# Designing a minibinder against a bacterial rhodanese domain-containing protein

The target is a rhodanese domain-containing protein from bacteria.

Target sequence: MQHNPRFLALVDGIRSRITETDVHQIKRWQDEGRTFHLIDVREESEWAKGHLPGAQYLGRGVIERDIETLFPDPETTLYLYCGGGFRSVLAADNLQQMGYRNVISVDGGFRGWLEAGYPVES

Starting binder sequence: QERPEPLDVASLSDEEFLEQRARVREYGRAHPAAWDPPRYAEQAEAVMQEMLARARRARERQQ

Computed backbone of the complex, before any changes:
């Protein structure tokens, strides 16, 4: 997918301070039986059409407002994914500004997961 | 596409670390279907953990 240049500049301008993993590491950890908090930050309509196994939904439109209710401990490790790993970088930056210390954006996102042939839930 | 040379990421300068992080990310994007040989998976996880560690050390220096 090709993104618009001003959006790319916004995301790339902060990526050097955002911790990332990728969809292949998520798949490997799930296959190994690891448990972790995987959060889908896309739109609700995207979630309804399919999402990563084991994910919970908390859309980017509300995550800053609502994250403390779900995860009051700022040391909790949180993995955020979106469609391709761009929107989740922005969400991660905001949560880091709020004091969350272990926020990780999943590069590749839902599209990367599908391209890899990994199973989805709906 | 050639797998990035595995490095001891904790020993790298901040600039070298970001360069290695970029190489690891690019390799992962290039190999989505056949991904996850054990050596690359270990390097990718090490990069992630080191990024978290560097961020923590930076916050402690600001305190």
């Amino acid at each position: 997918m090709q993104h618009n240049p001003r959006f790319l500049a916004l995301v790339d301008g902060i990526r050097s301070r955002i911790t990332e993993t990728d969809v292949h590491q998520i798949k490997r950890w799930q296959d190994e039986g690891r448990t972790f908090h995987l959060i889908d930050v896309r739109e609700e309509s995207e979630w309804a059409k399919g999402h990563l196994p084991g994910a919970q939904y908390l859309g980017r439109g509300v995550i800053e407002r609502d994250i403390e209710t779900l995860f009051p401990d700022p040391e909790t490790t949180l993995y955020l994914y979106c469609g391709g790993g761009f929107r989740s970088v922005l969400a991660a930056d905001n949560l880091q500004q709020m004091g969350y210390r272990n926020v990780i954006s999943v590069d590749g996102g839902f599209r990367g997961w599908l391209e890899a042939g990994y199973p989805v839930e709906s | 596409q050639e797998r990035p040379e595995p490095l001891d990421v904790a020993s790298l300068s901040d600039e070298e670390f970001l360069e290695q992080r970029a190489r690891v990310r690019e390799y992962g994007r290039a190999h989505p279907a056949a991904w996850d040989p054990p050596r690359y998976a270990e390097q990718a996880e090490a990069v992630m953990q080191e990024m978290l560690a560097r961020a923590r050390r930076a916050r402690e220096r600001q305190q």

All structures and binding effects here are computed, and only experiments could confirm them.

## Polar contacts and the hydrophobic patch

The first mutant of the binder, Arg21→Leu/Glu45→Ala, is predicted to bind far more weakly than the starting design, our reference. In the reference, binder Arg21 forms a salt bridge with target Glu20 and hydrogen bonds to the backbone of target Arg15 and Ile18. Binder Glu45 lies against target Trp29, hydrogen bonds to it and pairs with target Arg34. Neither new side chain can make those polar contacts, which may be why no reliable binding mode emerges.

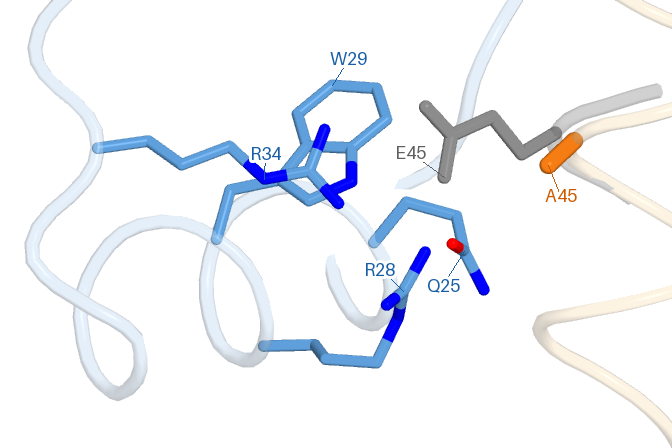
Glu45→Ala is overlaid on the reference pose near target Trp29 and Arg34, with the old side chain gray, the new one orange and target residues blue. Dashes in these pictures mark polar contacts in a single prediction; only those that persist from model to model count as bonds in the text.

Glu45→Leu/Met48→Leu is predicted to destabilize the complex severely. Binder Met48 normally rests against target Trp29 and Ile104. Leucine keeps the hydrophobic character, but its branched shape may fit less well, and at position 45 it removes the charge. The mutant cannot be placed with confidence, so both explanations are inferences.

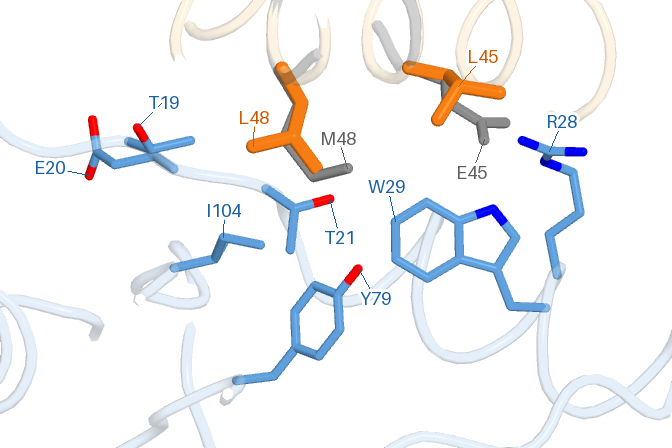
Glu45→Leu/Met48→Leu is superimposed on the reference pose beside target Thr19, Trp29 and Ile104.

With Leu18→Thr/Met48→Trp, the modelled interaction gets much weaker and the pose becomes uncertain. Threonine offers less nonpolar surface where binder Leu18 touches target Ser16, and a rigid indole may be too large for the space that Met48 fills.

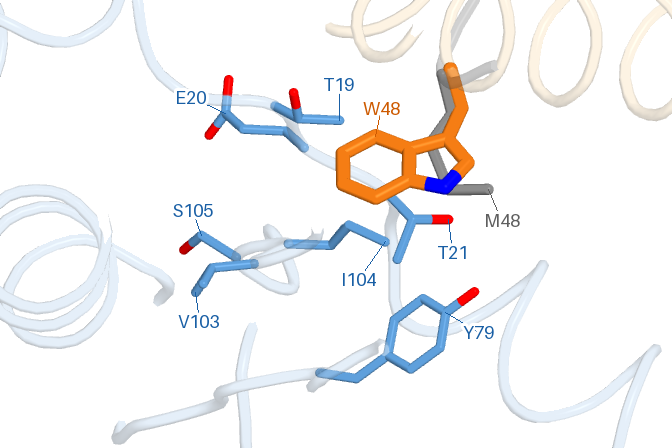
Met48→Trp is laid onto the reference pose near target Thr19, Tyr79 and Ile104.

Asp36→Glu/Glu45→Trp is a far poorer predicted binder, with no dependable pose. Binder Asp36 has no steady target contact and its edit is conservative, so suspicion falls on position 45, where tryptophan cannot pair its way to a salt bridge with target Arg34.

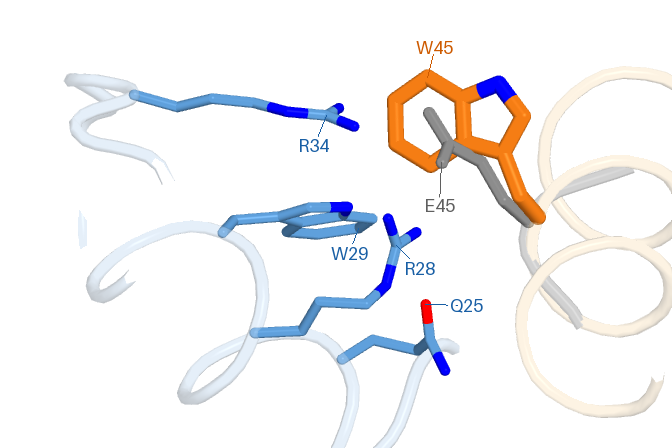
Glu45→Trp is overlaid on the reference pose beside target Arg28, Trp29 and Arg34.

Asp36→Asn/Leu52→Arg is predicted to impair binding greatly, and leaves the binder's position unresolved. Binder Leu52 sits against target Thr19 and Ile104. Arginine would bring a charge onto that largely nonpolar patch, probably uncomfortably near target Arg101.

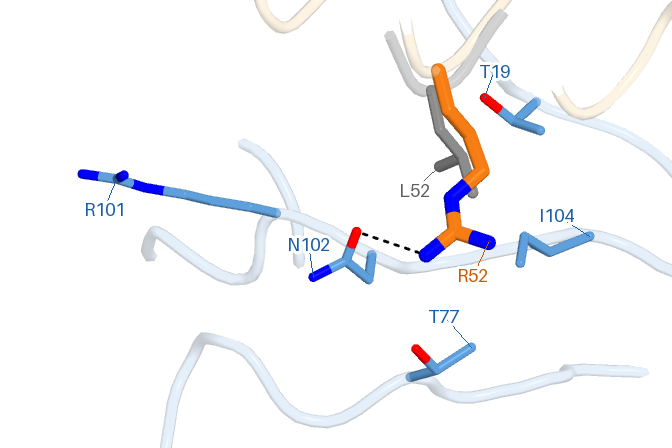
Leu52→Arg is shown with target Thr19, Arg101, Asn102 and Ile104.

Predicted binding is also much weaker for Leu18→Asn/Arg25→Trp. Binder Arg25 lies against target Arg15 despite their like charges, and forms a salt bridge with target Glu20. Tryptophan would remove the repulsion but also the bridge, while asparagine makes the contact with target Ser16 polar. No trustworthy pose remains to show which matters more.

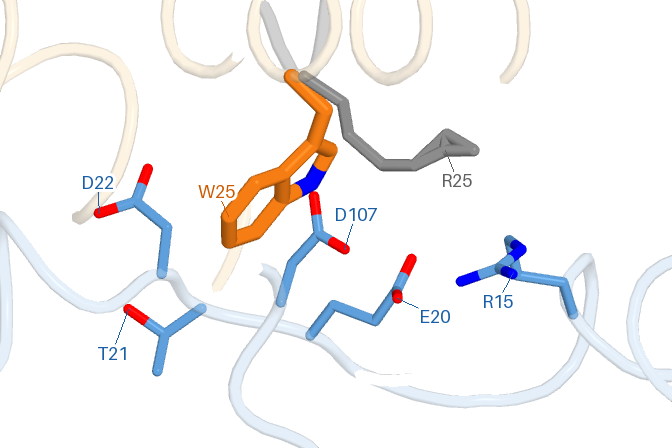
Arg25→Trp is superimposed on the reference pose near target Arg15, Glu20 and Asp107.

## Along helix 3

Ala41→Met/Leu52→Asn is a poorer predicted binder than the reference. Binder Ala41 touches only target Arg28, whereas methionine also reaches target His24 and Gln25, with a backbone hydrogen bond to the latter. Binder Asn52 hydrogen bonds to target Thr19 and Asn102 but gives up target Ile104. Other contacts appear elsewhere, although binder Arg59 no longer rests on target Arg101. The gains may not repay the lost hydrophobic packing, since polar groups must shed water to bond at an interface.

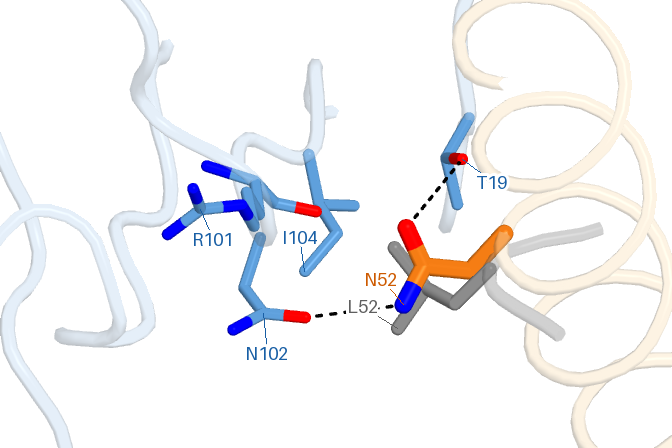
Leu52→Asn is shown among target Thr19, Arg101, Asn102 and Ile104.

For Asp36→Pro/Leu52→Tyr, the modelled interaction weakens sharply and no convincing pose is found. Proline may distort binder helix 2, and tyrosine may be too bulky for leucine's place against target Thr19 and Ile104.

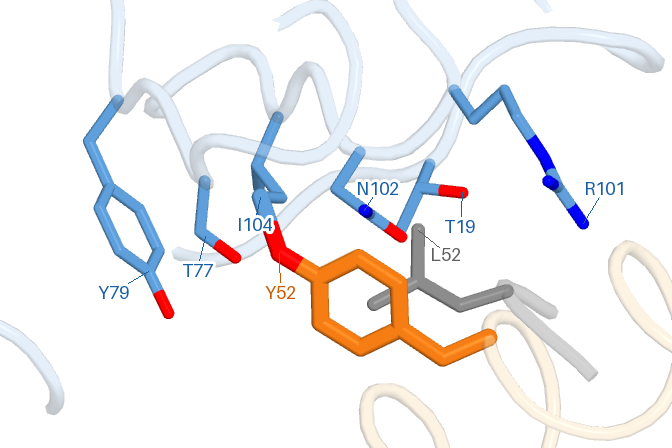
Leu52→Tyr is shown with target Thr19, Tyr79, Asn102 and Ile104.

Arg29→Lys/Ala41→Lys is predicted to destabilize the complex greatly, leaving its geometry in doubt. Binder Arg29 pairs with target Asp107, and lysine keeps the charge with less reach and fewer hydrogen bond donors. Lysine at position 41 would also put a positive charge beside target Arg28. Either could be responsible.

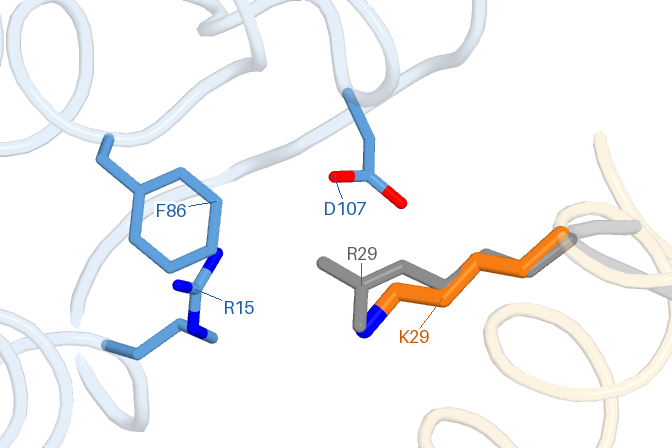
Arg29→Lys is laid onto the reference pose near target Arg15, Phe86 and Asp107.

Pro32→Val/Ala41→Thr is predicted to impair binding. Valine settles against target His24 and Ala116, which proline only grazes. Binder Thr41 hydrogen bonds to target Arg28 and, through its backbone, to target Gln25. Binder Arg21 and Tyr40 gain contacts too, while binder Arg25 and Ala44 lose their packing against target Arg15 and Gln25, respectively. These exchanges do not clearly explain the result.

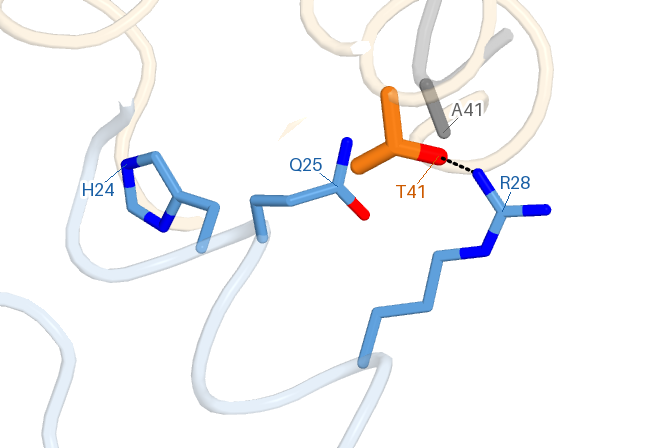
Ala41→Thr is shown beside target His24, Gln25 and Arg28.

Ala44→Leu/Glu45→Tyr gives much weaker predicted binding and no settled pose. Leucine may crowd target Gln25, which binder Ala44 already touches. Tyrosine could in principle stack on target Trp29, but it lacks the charge that complements target Arg34.

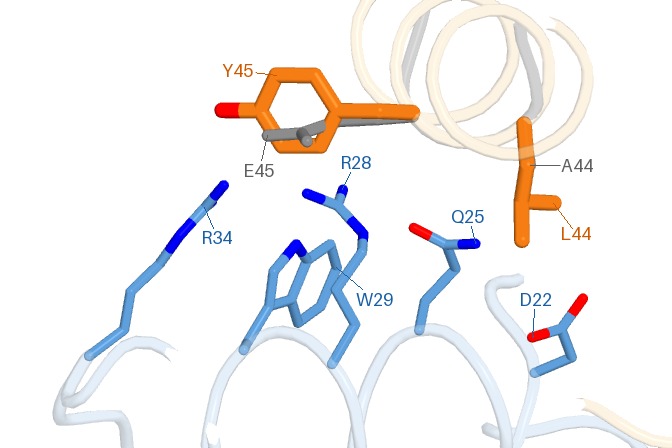
Ala44→Leu/Glu45→Tyr is overlaid on the reference pose near target Gln25, Trp29 and Arg34.

The modelled interaction is far weaker with Pro32→Leu/Met51→Val. Binder Met51 lies along target Arg17, Ile18 and Thr19, whereas binder Pro32 is peripheral. Valine is shorter than methionine and less suited to a helix, making it a plausible cause, though there is no reliable pose to check.

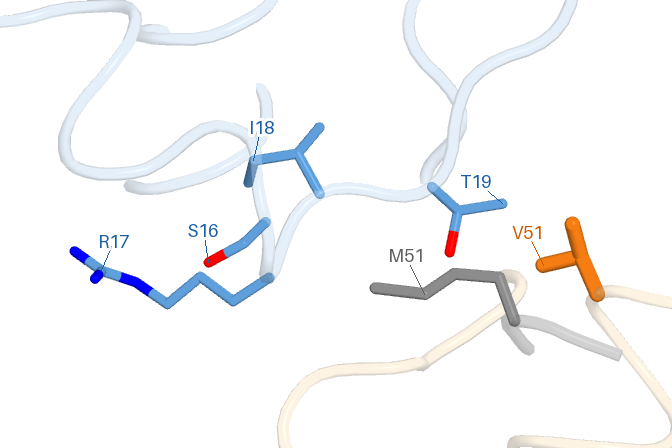
Met51→Val is superimposed on the reference pose beside target Arg17, Ile18 and Thr19.

Leu18→Tyr/Glu45→Arg is a much poorer predicted binder and cannot be positioned reliably. Reversing the charge at position 45 would turn attraction to target Arg34 into repulsion. The larger ring next to target Ser16 may add a cost of its own.

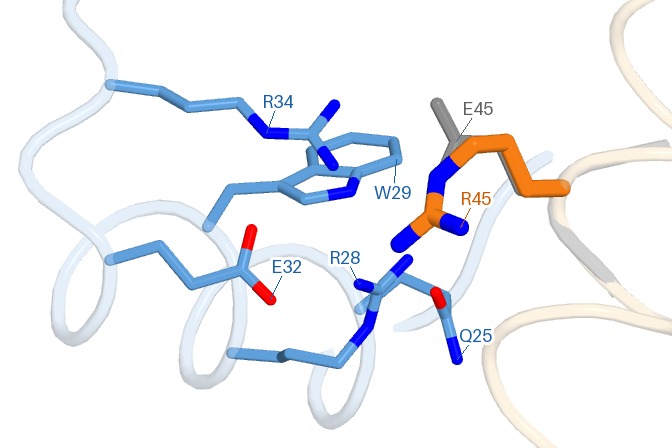
Glu45→Arg is laid onto the reference pose near target Arg28, Trp29 and Arg34.

## Helix 2 and the ends of helix 3

Trp35→Tyr/Tyr40→Phe is predicted to stabilize the complex greatly, and it becomes the reference. Binder Trp35 contacts only target His24. Tyrosine fits against target Asp22, His24 and Gln25, hydrogen bonds to Asp22 and makes a backbone hydrogen bond to target Arg28. Binder Pro32 now rests on target His24 and binder Met48 reaches target Thr19, although binder Ala44 parts from target Gln25.

Position 40 has no steady target contact before or after. The likelier source of the gain is therefore binder Tyr35, whose smaller ring carries a hydroxyl well suited to a carboxylate, but the two edits are not tested apart.

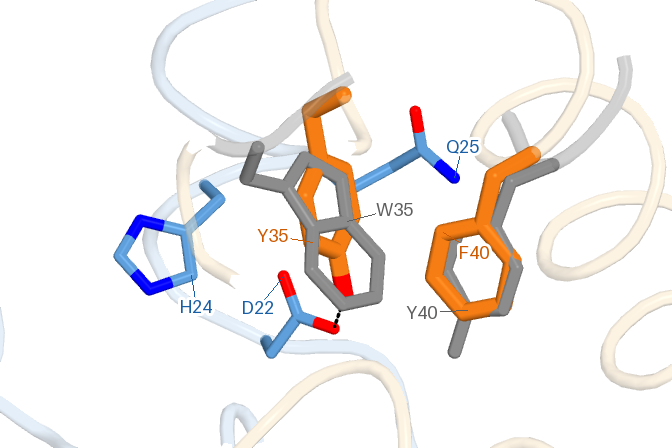
Trp35→Tyr/Tyr40→Phe is shown near target Asp22, His24 and Gln25, with the old binder laid onto the new pose.

Adding Pro37→His/Ala55→Leu is predicted to improve binding, and both edits join the previous pair in the reference. Neither original residue has a steady target contact. Binder Leu55 now reaches target Arg17 and Ile18, while binder His37, in a loop, just brushes target Arg28. Leucine plausibly extends the hydrophobic stripe formed by binder Met48, Met51 and Leu52, although replacing the loop proline could contribute as well.

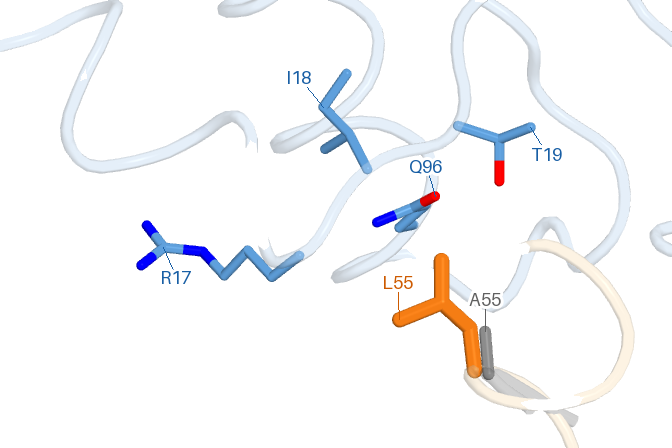
Ala55→Leu is shown with target Arg17, Ile18, Thr19 and Gln96.

## Charges around the hydrophobic stripe

Against this reference, Arg25→Glu/Tyr35→Glu has far weaker predicted binding and no credible pose. Binder Arg25 pairs with both target Glu20 and Asp107 in the reference, and binder Tyr35 bonds to target Asp22. Each new glutamate would face acidic partners, so repulsion is a reasonable explanation, along with loss of the ring's packing.

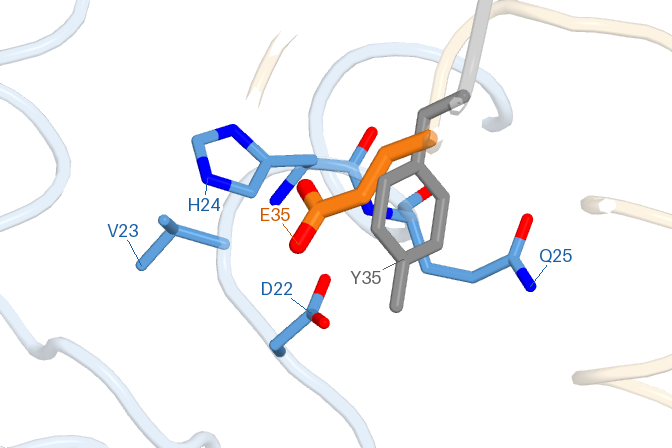
Tyr35→Glu is overlaid on the reference pose beside target Asp22, His24 and Gln25.

Arg29→Pro/Glu45→Ala is predicted to impair binding severely, and the binding mode is left undefined. The edits remove the side chains that form salt bridges with target Asp107 and Arg34, as well as the hydrogen bond to target Trp29. Proline may also disturb binder helix 1.

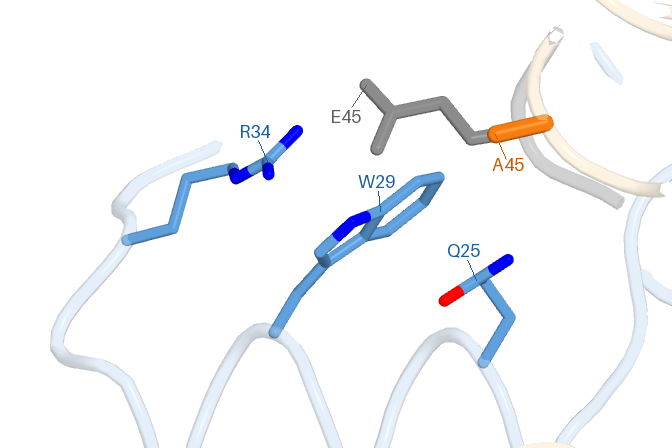
Glu45→Ala is superimposed on the reference pose near target Gln25, Trp29 and Arg34.

With Glu45→Leu/Leu52→Lys, the modelled interaction gets much weaker and the placement is unreliable. The chemistry appears mismatched at both sites: a nonpolar group would face target Arg34, and a charge would replace the leucine nestled against target Thr19, Asn102 and Ile104.

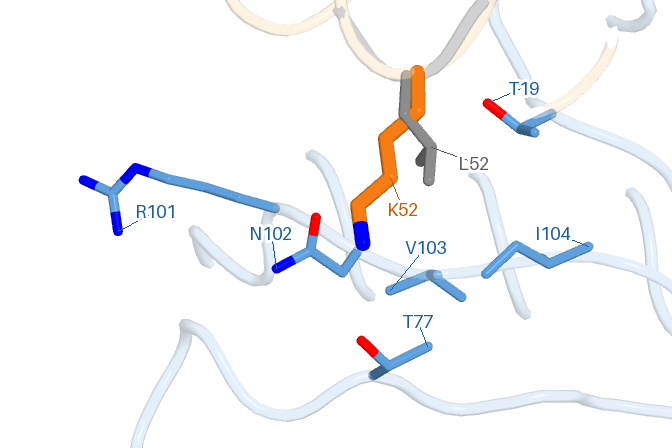
Leu52→Lys is laid onto the reference pose among target Thr19, Arg101, Asn102 and Ile104.

Arg25→Glu/Arg59→Lys is a far poorer predicted binder, again without a clear pose. Binder Arg59 lies against the like-charged target Arg101, and lysine preserves that charge. The reversal at position 25, facing target Glu20 and Asp107, seems the likelier cause, since both mutants carrying it fare badly.

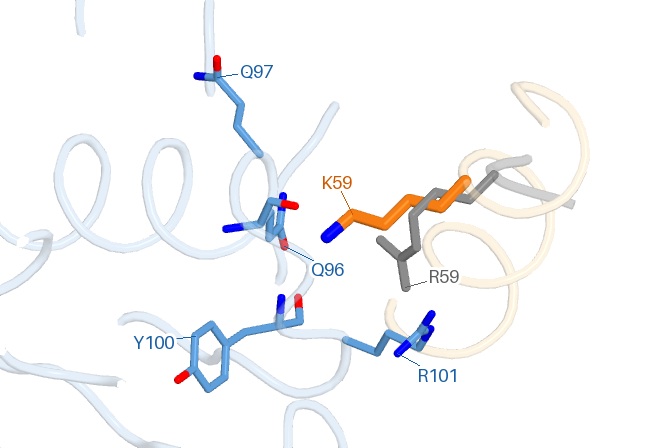
Arg59→Lys is overlaid on the reference pose near target Gln96, Tyr100 and Arg101.

## The whole interface

The best design carries Trp35→Tyr/Pro37→His/Tyr40→Phe/Ala55→Leu. Its predicted binding is far stronger than that of the starting design, and its interface is modelled with confidence.

Final binder sequence: QERPEPLDVASLSDEEFLEQRARVREYGRAHPAAYDHPRFAEQAEAVMQEMLARLRRARERQQ

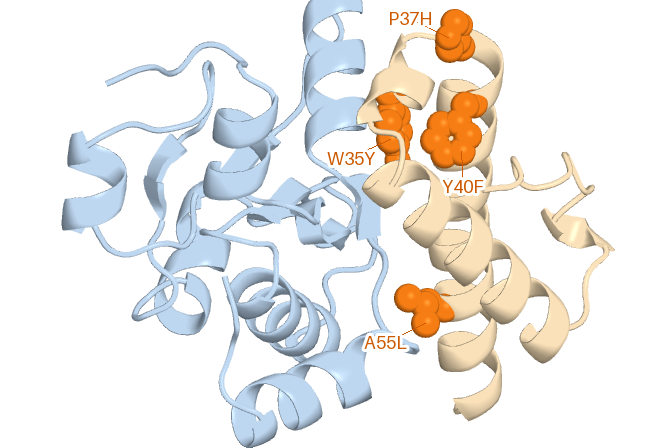
The whole final complex is shown with the target pale blue, the binder pale orange and the side chains that differ from the start as orange spheres.

Because every mutant combines edits, the preferences at single positions are inferred. On binder helix 1, the predictions favor arginines at 21, 25 and 29, facing target Glu20 and Asp107. On helix 2 they favor tyrosine at 35, which can both lie against target His24 and hydrogen bond to target Asp22. Binder His37 and Phe40 belong to the favored combination but have no clear role in contact.

On binder helix 3, the predictions favor a small alanine at 41 and glutamate at 45, opposite target Trp29 and Arg34. Beyond these they favor a hydrophobic stripe of methionines at 48 and 51 and leucines at 52 and 55, covering target Arg17 to Thr19, Trp29 and Ile104.

The predictions argue against replacing binder Glu45, putting acids at 25 or 35, introducing proline into the helices, or placing charged, polar or bulky aromatic side chains in the stripe. Extra contacts alone do not ensure stronger predicted binding: the favored designs add them while keeping the existing salt bridges and hydrophobic stripe intact.